Interviewer: What surface does this minibinder cover on its target, a peptidase A2 domain-containing protein from Sulfolobaceae?

The target sequence: MRLMGNITQSDEIVIDGYIVKDNLKEKVTLKIDTGFTGYDVAIPSNTARKLGLNPSGYANFSTPSGNIPLATGNDAYLCLGNNKYRVIYVIHYGAYPLISNSFLKRIPEIMIIDFTNYSAIIILK

The 72-residue starting binder: RDYDRLIVMLSEGGLHFEIERIGENRWRVVVDEVDENGNVLRRETFEFEADPGLSAEQIAEEARRVYEARQQ

In silico complex, binder last:
Amino acid sequence: MRLMGNITQSDEIVIDGYIVKDNLKEKVTLKIDTGFTGYDVAIPSNTARKLGLNPSGYANFSTPSGNIPLATGNDAYLCLGNNKYRVIYVIHYGAYPLISNSFLKRIPEIMIIDFTNYSAIIILK
Amino acid sequence: RDYDRLIVMLSEGGLHFEIERIGENRWRVVVDEVDENGNVLRRETFEFEADPGLSAEQIAEEARRVYEARQQ
Repeated sequence: MRLMGNITQSDEIVIDGYIVKDNLKEKVTLKIDTGFTGYDVAIPSNTARKLGLNPSGYANFSTPSGNIPLATGNDAYLCLGNNKYRVIYVIHYGAYPLISNSFLKRIPEIMIIDFTNYSAIIILK
Repeated sequence: RDYDRLIVMLSEGGLHFEIERIGENRWRVVVDEVDENGNVLRRETFEFEADPGLSAEQIAEEARRVYEARQQ
């Protein structure tokens, strides 16, 4: 399964997908964030509210102004192409949904990133 | 520059390969052994040469083959 992504002028890799809870889904453009670990995705709070996500816990995240608790849960899926992945998420105050480096390392995939032609291809198994 | 700036990533079987083109015929590979949550347990780095005509998928397969040979 081939998915076409994009590389922004700031060298960010973005891909399209859906965040899904029960019969609800939200179309999203996700950024790959290599500094994000321990969880599969970060979901903006407005997206979480629209989907009715039910977080099951909290985790502390370091910020320049100190540690903040963010809600965490596992009652959602990330859909990329025809593939549906149950995800462990954090709800964050950022504007963009994020895919973690940990998620990319644990799913079967090939990713081809071309910084000369500003293209990204993801091949899911 | 005489070659496209490419990175090929392969995740399979608890291994994550990051394969960066560093020359027309030359690639640098970082291999992470990961647990079920994606945490890095072990990391190895090496380089290899390959025909510039190989596809990204062929480069990923070659990187895996070289890594497996190094594990003997």

Designer: It covers a hydrophobic strand and the nearby end of a helix. The binder's first strand forms backbone hydrogen bonds with target E109, M111 and I113, while several binder side chains surround target K105. All structures and binding outcomes here are predictions, with no measurements behind them.

Interviewer: Each step is compared with the incumbent, the best design so far. What does S to L at binder position 11 do?

Designer: S11, in the first strand, touches target K105 and hydrogen-bonds to the backbones of L104 and E109. The mutation is predicted to impair binding severely. The variant cannot be placed reliably, but leucine's inability to form side-chain hydrogen bonds may be the cause.

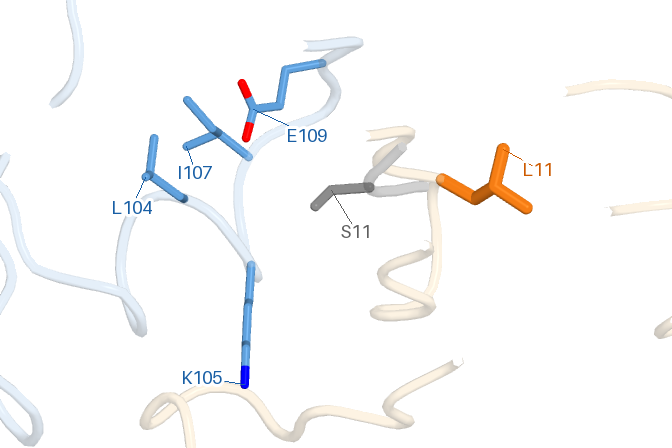
S to L at position 11, overlaid on the earlier pose, with the old side chain gray, the new one orange, and target L104, K105, I107 and E109 blue. Only one of the repeated predictions is pictured each time, with dashes for its possible hydrogen bonds; the text goes by what most predictions agree on, which may be fewer bonds.

Interviewer: And L to Y at position 6?

Designer: This first-strand leucine rests against target D114. The variant is a far poorer predicted binder. Its placement is uncertain, so I can only suggest that the ring is too bulky.

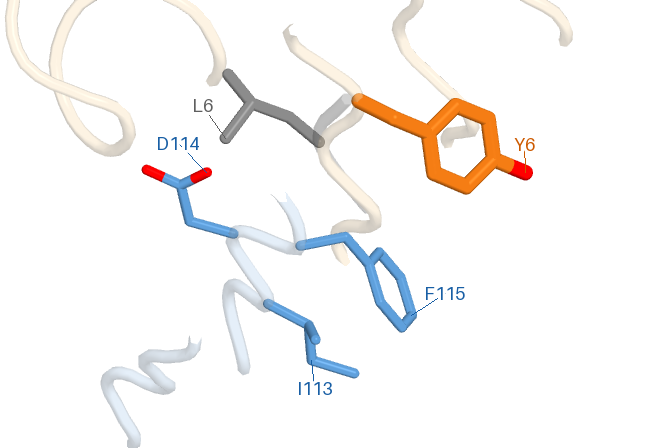
L to Y at position 6, beside target I113, D114 and F115.

Interviewer: What about E to D at position 57?

Designer: From the binder's helix, E57 forms a salt bridge with target R2 and touches I123. Shortening it is expected to reduce affinity. Aspartate keeps the charge but makes no stable target contact, probably for lack of reach.

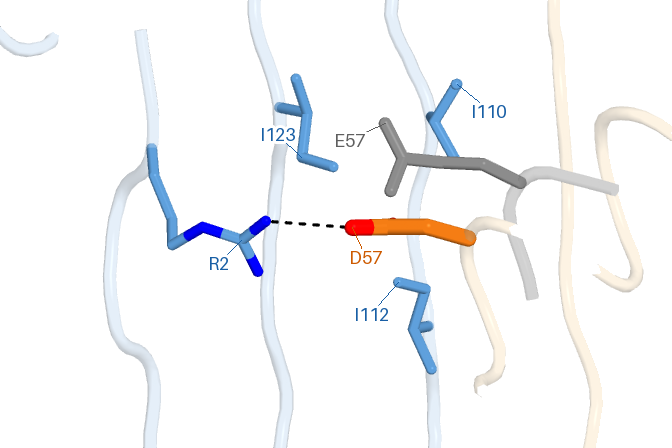
E to D at position 57, with target R2 and I123.

Interviewer: How does L to M at position 10 fare?

Designer: L10, in the first strand, lies against target I110. Predicted binding hardly changes, so the incumbent stays. Methionine only grazes target E109 and I110, though a flexible hydrophobic chain seems an adequate substitute.

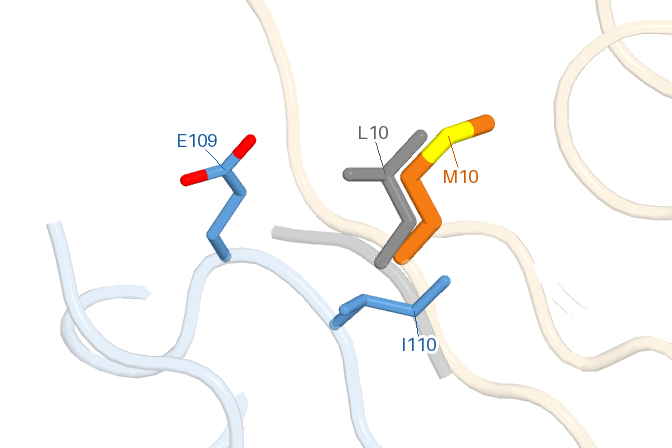
L to M at position 10, near target E109 and I110.

Interviewer: And L to F at position 10?

Designer: Replacing that same leucine beside target I110 is predicted to weaken binding. The ring still meets I110, but binder S11 loses its hydrogen bonds to target L104 and E109, and binder E12 its salt bridge to target K125. The rigid ring may displace its neighbours.

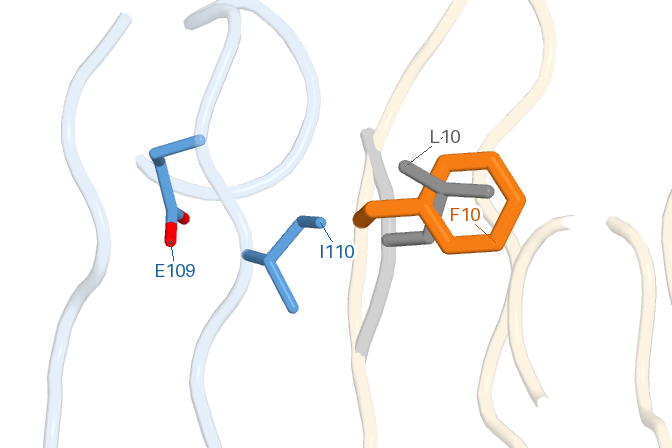
L to F at position 10, near target E109 and I110.

Interviewer: What happens with R to F at position 5?

Designer: This loop arginine leans on target F115 and makes backbone hydrogen bonds with F115 and T116. The variant is predicted to bind much more weakly. Those contacts persist, so they don't explain it, although farther along the binder loses its links to target L104 and K125.

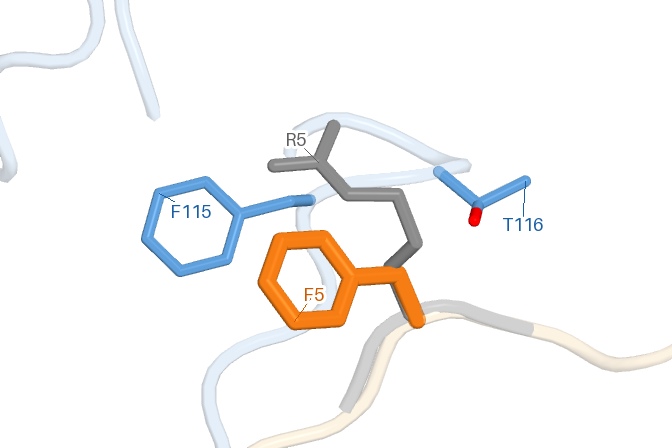
R to F at position 5, with target F115 and T116.

Interviewer: And R to K at position 5?

Designer: Exchanging the arginine at target F115 and T116 for lysine leaves expected affinity about level, and arginine stays. Lysine makes the same contacts. Set beside phenylalanine, it suggests a preference for a flexible, positive side chain.

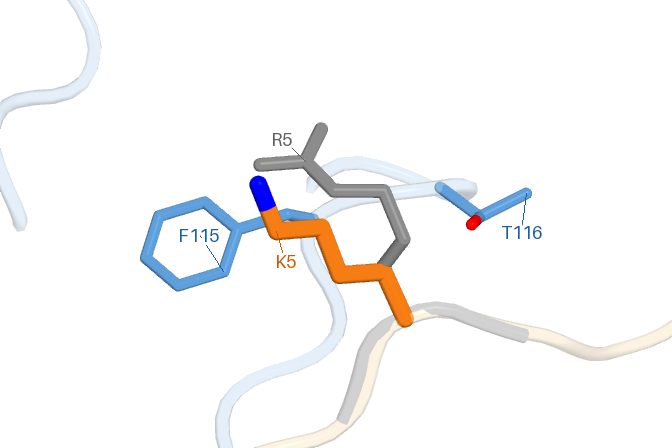
R to K at position 5, with target F115 and T116.

Interviewer: What of N to R at position 37?

Designer: N37 sits in a loop and just brushes target S102. The mutation is predicted to improve binding, and this becomes the incumbent. Arginine forms a salt bridge with target D40 and touches I88. Its reach and charge probably outweigh the cost of approaching the target's positive R106.

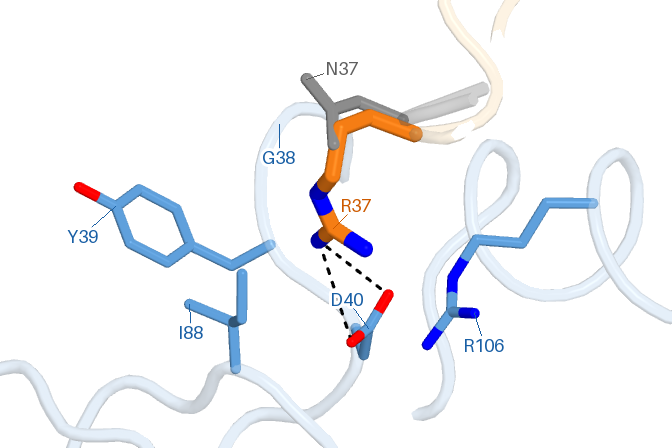
N to R at position 37, with target D40, I88 and R106.

Interviewer: How about V to W at position 34?

Designer: V34, in the third strand, touches target K105. Tryptophan is expected to reduce affinity. It still meets K105, but binder R37 loses target D40 and I88, suggesting that the bulk disturbs the adjoining loop.

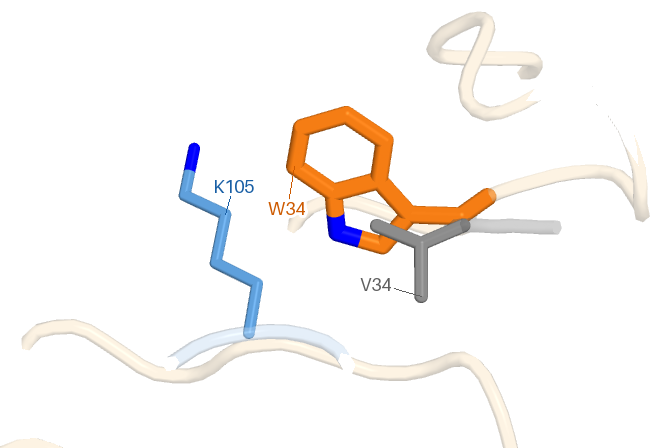
V to W at position 34, beside target K105.

Interviewer: What does H to E at position 16 do?

Designer: H16, in the second strand, also rests on target K105. This step is predicted to weaken binding greatly. Glutamate gains a salt bridge to K105, but binder S11 loses contacts with target L104 and K105, and binder M9 with target I113. The new pairing may pull the lysine out of a better arrangement.

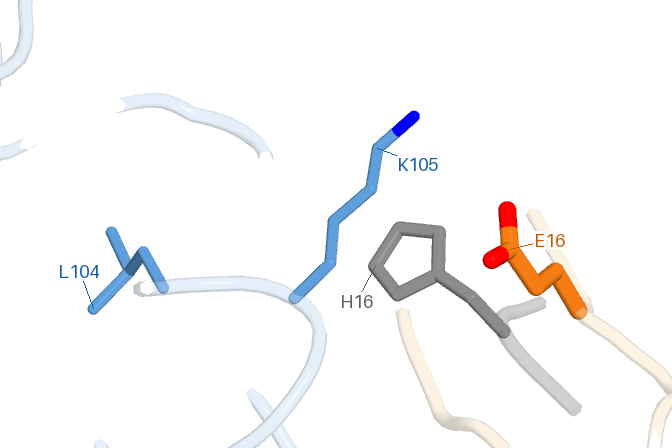
H to E at position 16, with target L104 and K105.

Interviewer: And L to M at position 10, with binder R37 now present?

Designer: The leucine still lies on target I110, and replacing it again makes little difference to predicted binding. Methionine skims target E109 and I110. Binder S11 gains a hydrogen bond to target K105 while binder R37 loses target I88, perhaps an even trade. Leucine stays.

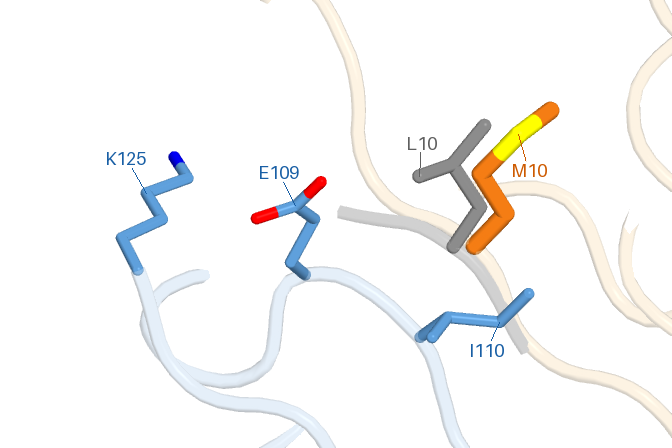
L to M at position 10, with target E109, I110 and K125.

Interviewer: What about I to S at position 7?

Designer: I7, in the first strand, pairs its backbone with target I113 and presses its side chain against F115. Serine makes a poorer predicted binder. The backbone bond survives but the F115 contact goes, so hydrophobic packing probably matters here.

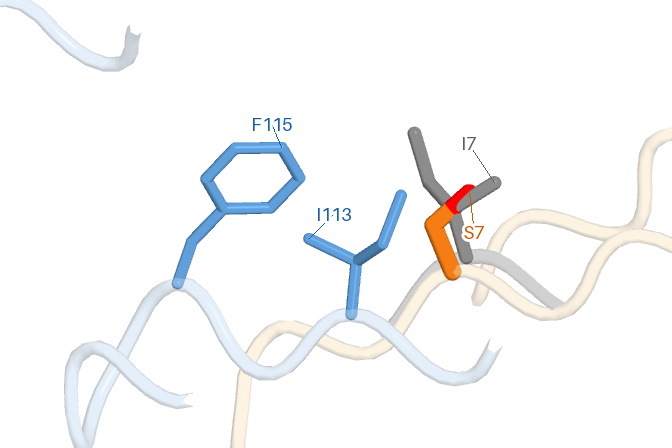
I to S at position 7, with target I113 and F115.

Interviewer: And L to F at position 6?

Designer: Changing the leucine against target D114 is predicted to impair binding sharply. Phenylalanine keeps that contact, and others appear around target K105 and R106, but binder L10 loses target I110 and binder S11 loses target L104. Given the tyrosine result, aromatic rings seem to fit poorly here.

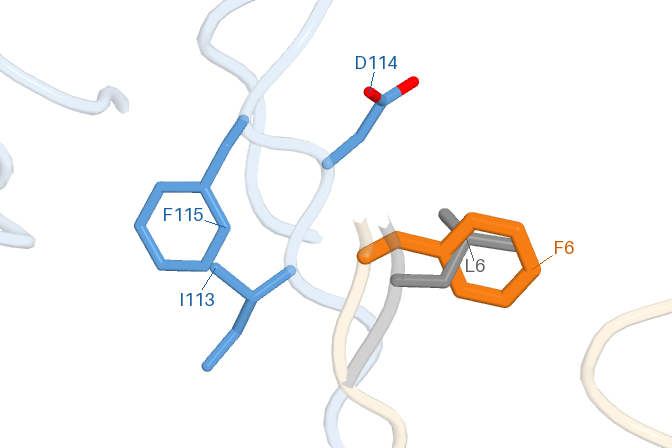
L to F at position 6, beside target I113, D114 and F115.

Interviewer: How does M to W at position 9 turn out?

Designer: M9, midway along the first strand, touches target M111 and I113 and pairs with the M111 backbone. The variant is predicted to bind far more weakly. Tryptophan keeps these and reaches target L104, yet binder S11 and E12 lose contacts with target L104, K105 and K125. The large ring may wedge the strand's end away.

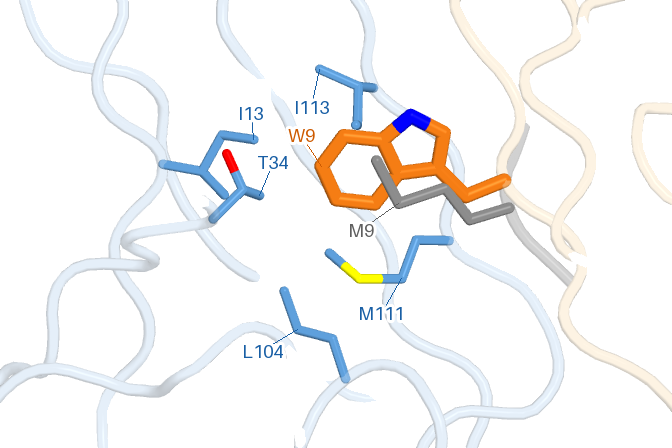
M to W at position 9, among target L104, M111 and I113.

Interviewer: What about S to N at position 11?

Designer: Serine touches target K105 and bonds to the L104 and E109 backbones. The mutation is expected to enhance affinity, and it joins R37 in the incumbent. Asparagine keeps those contacts, adds a hydrogen bond to the backbone of target P108 and touches R106. Its longer polar amide probably satisfies backbone groups as leucine could not. Elsewhere, the binder gains a salt bridge to target D11 and loses those to K125 and R2.

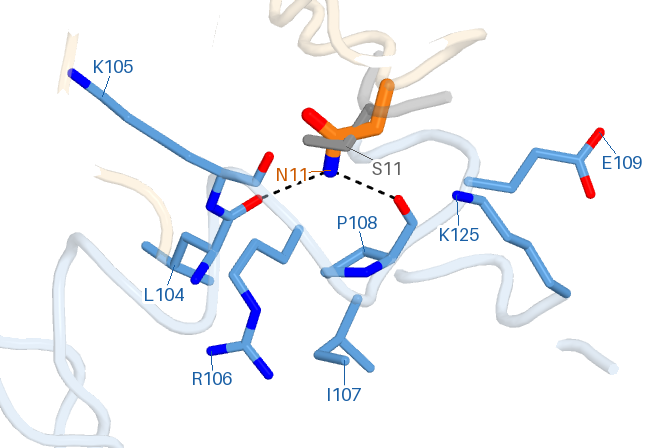
S to N at position 11, with target L104, K105, R106, P108 and E109.

Interviewer: And A to E at position 56?

Designer: This helix alanine touches target I112. Predicted affinity is essentially unchanged, so alanine stays. Glutamate keeps the contact, apparently without finding a partner for its charge.

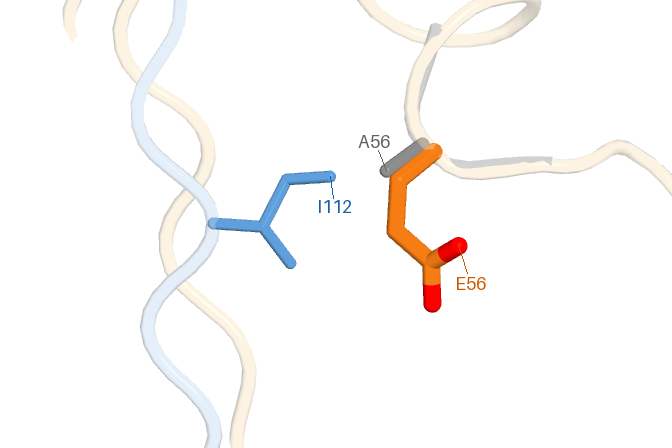
A to E at position 56, beside target I112.

Interviewer: What does L to Q at position 10 do?

Designer: Giving up the leucine on target I110 is predicted to weaken binding drastically. Glutamine only brushes target E109 and I110, and the binder shifts, rearranging the contacts of its own D4. Since methionine is tolerated, polarity is the likely problem.

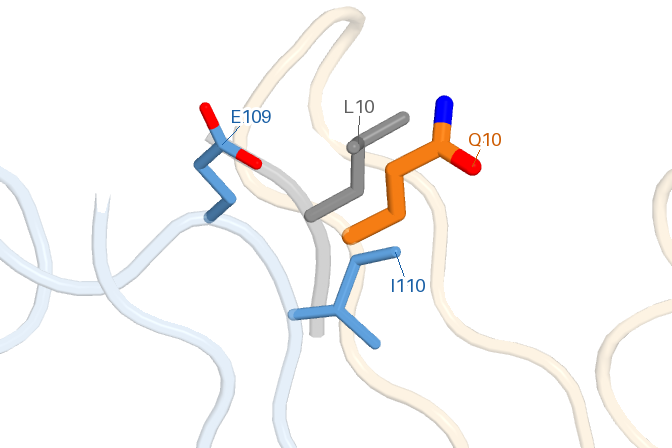
L to Q at position 10, near target E109 and I110.

Interviewer: Which design comes out best overall?

Designer: The one carrying N to R at position 37 and S to N at position 11. It is a far better predicted binder than the start, with a confidently modelled interface.

Its sequence: RDYDRLIVMLNEGGLHFEIERIGENRWRVVVDEVDERGNVLRRETFEFEADPGLSAEQIAEEARRVYEARQQ

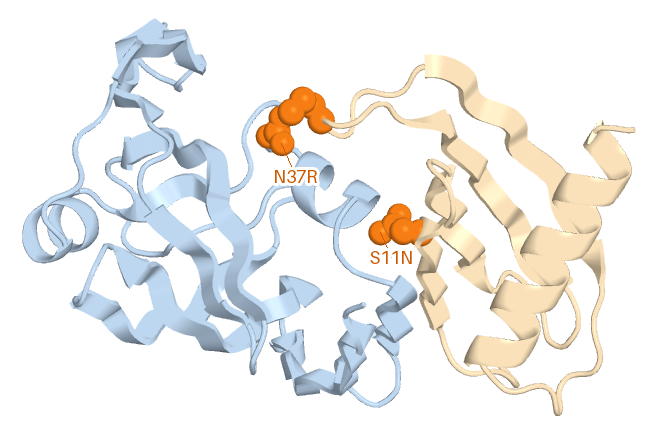
The final complex, with the target pale blue, the binder pale orange and the mutated side chains, N11 and R37, as orange spheres.

Interviewer: So what does this target want from a binder?

Designer: The predictions favor a backbone paired along target E109 to F115, carrying moderately sized hydrophobic side chains at binder positions 6, 7, 9 and 10, with arginine or lysine at 5. They favor asparagine at 11 to bond with the target's backbone, and arginine at 37 to reach target D40. Binder H16, D32 and V34 surround target K105, and glutamate is preferred to aspartate at binder position 57.

They disfavor aromatic rings at binder positions 5, 6, 9, 10 and 34, polar replacements at 7 and 10, leucine at 11 and glutamate at 16. An added contact can come with weaker predicted binding when the hydrogen bonds around binder position 11 are disturbed.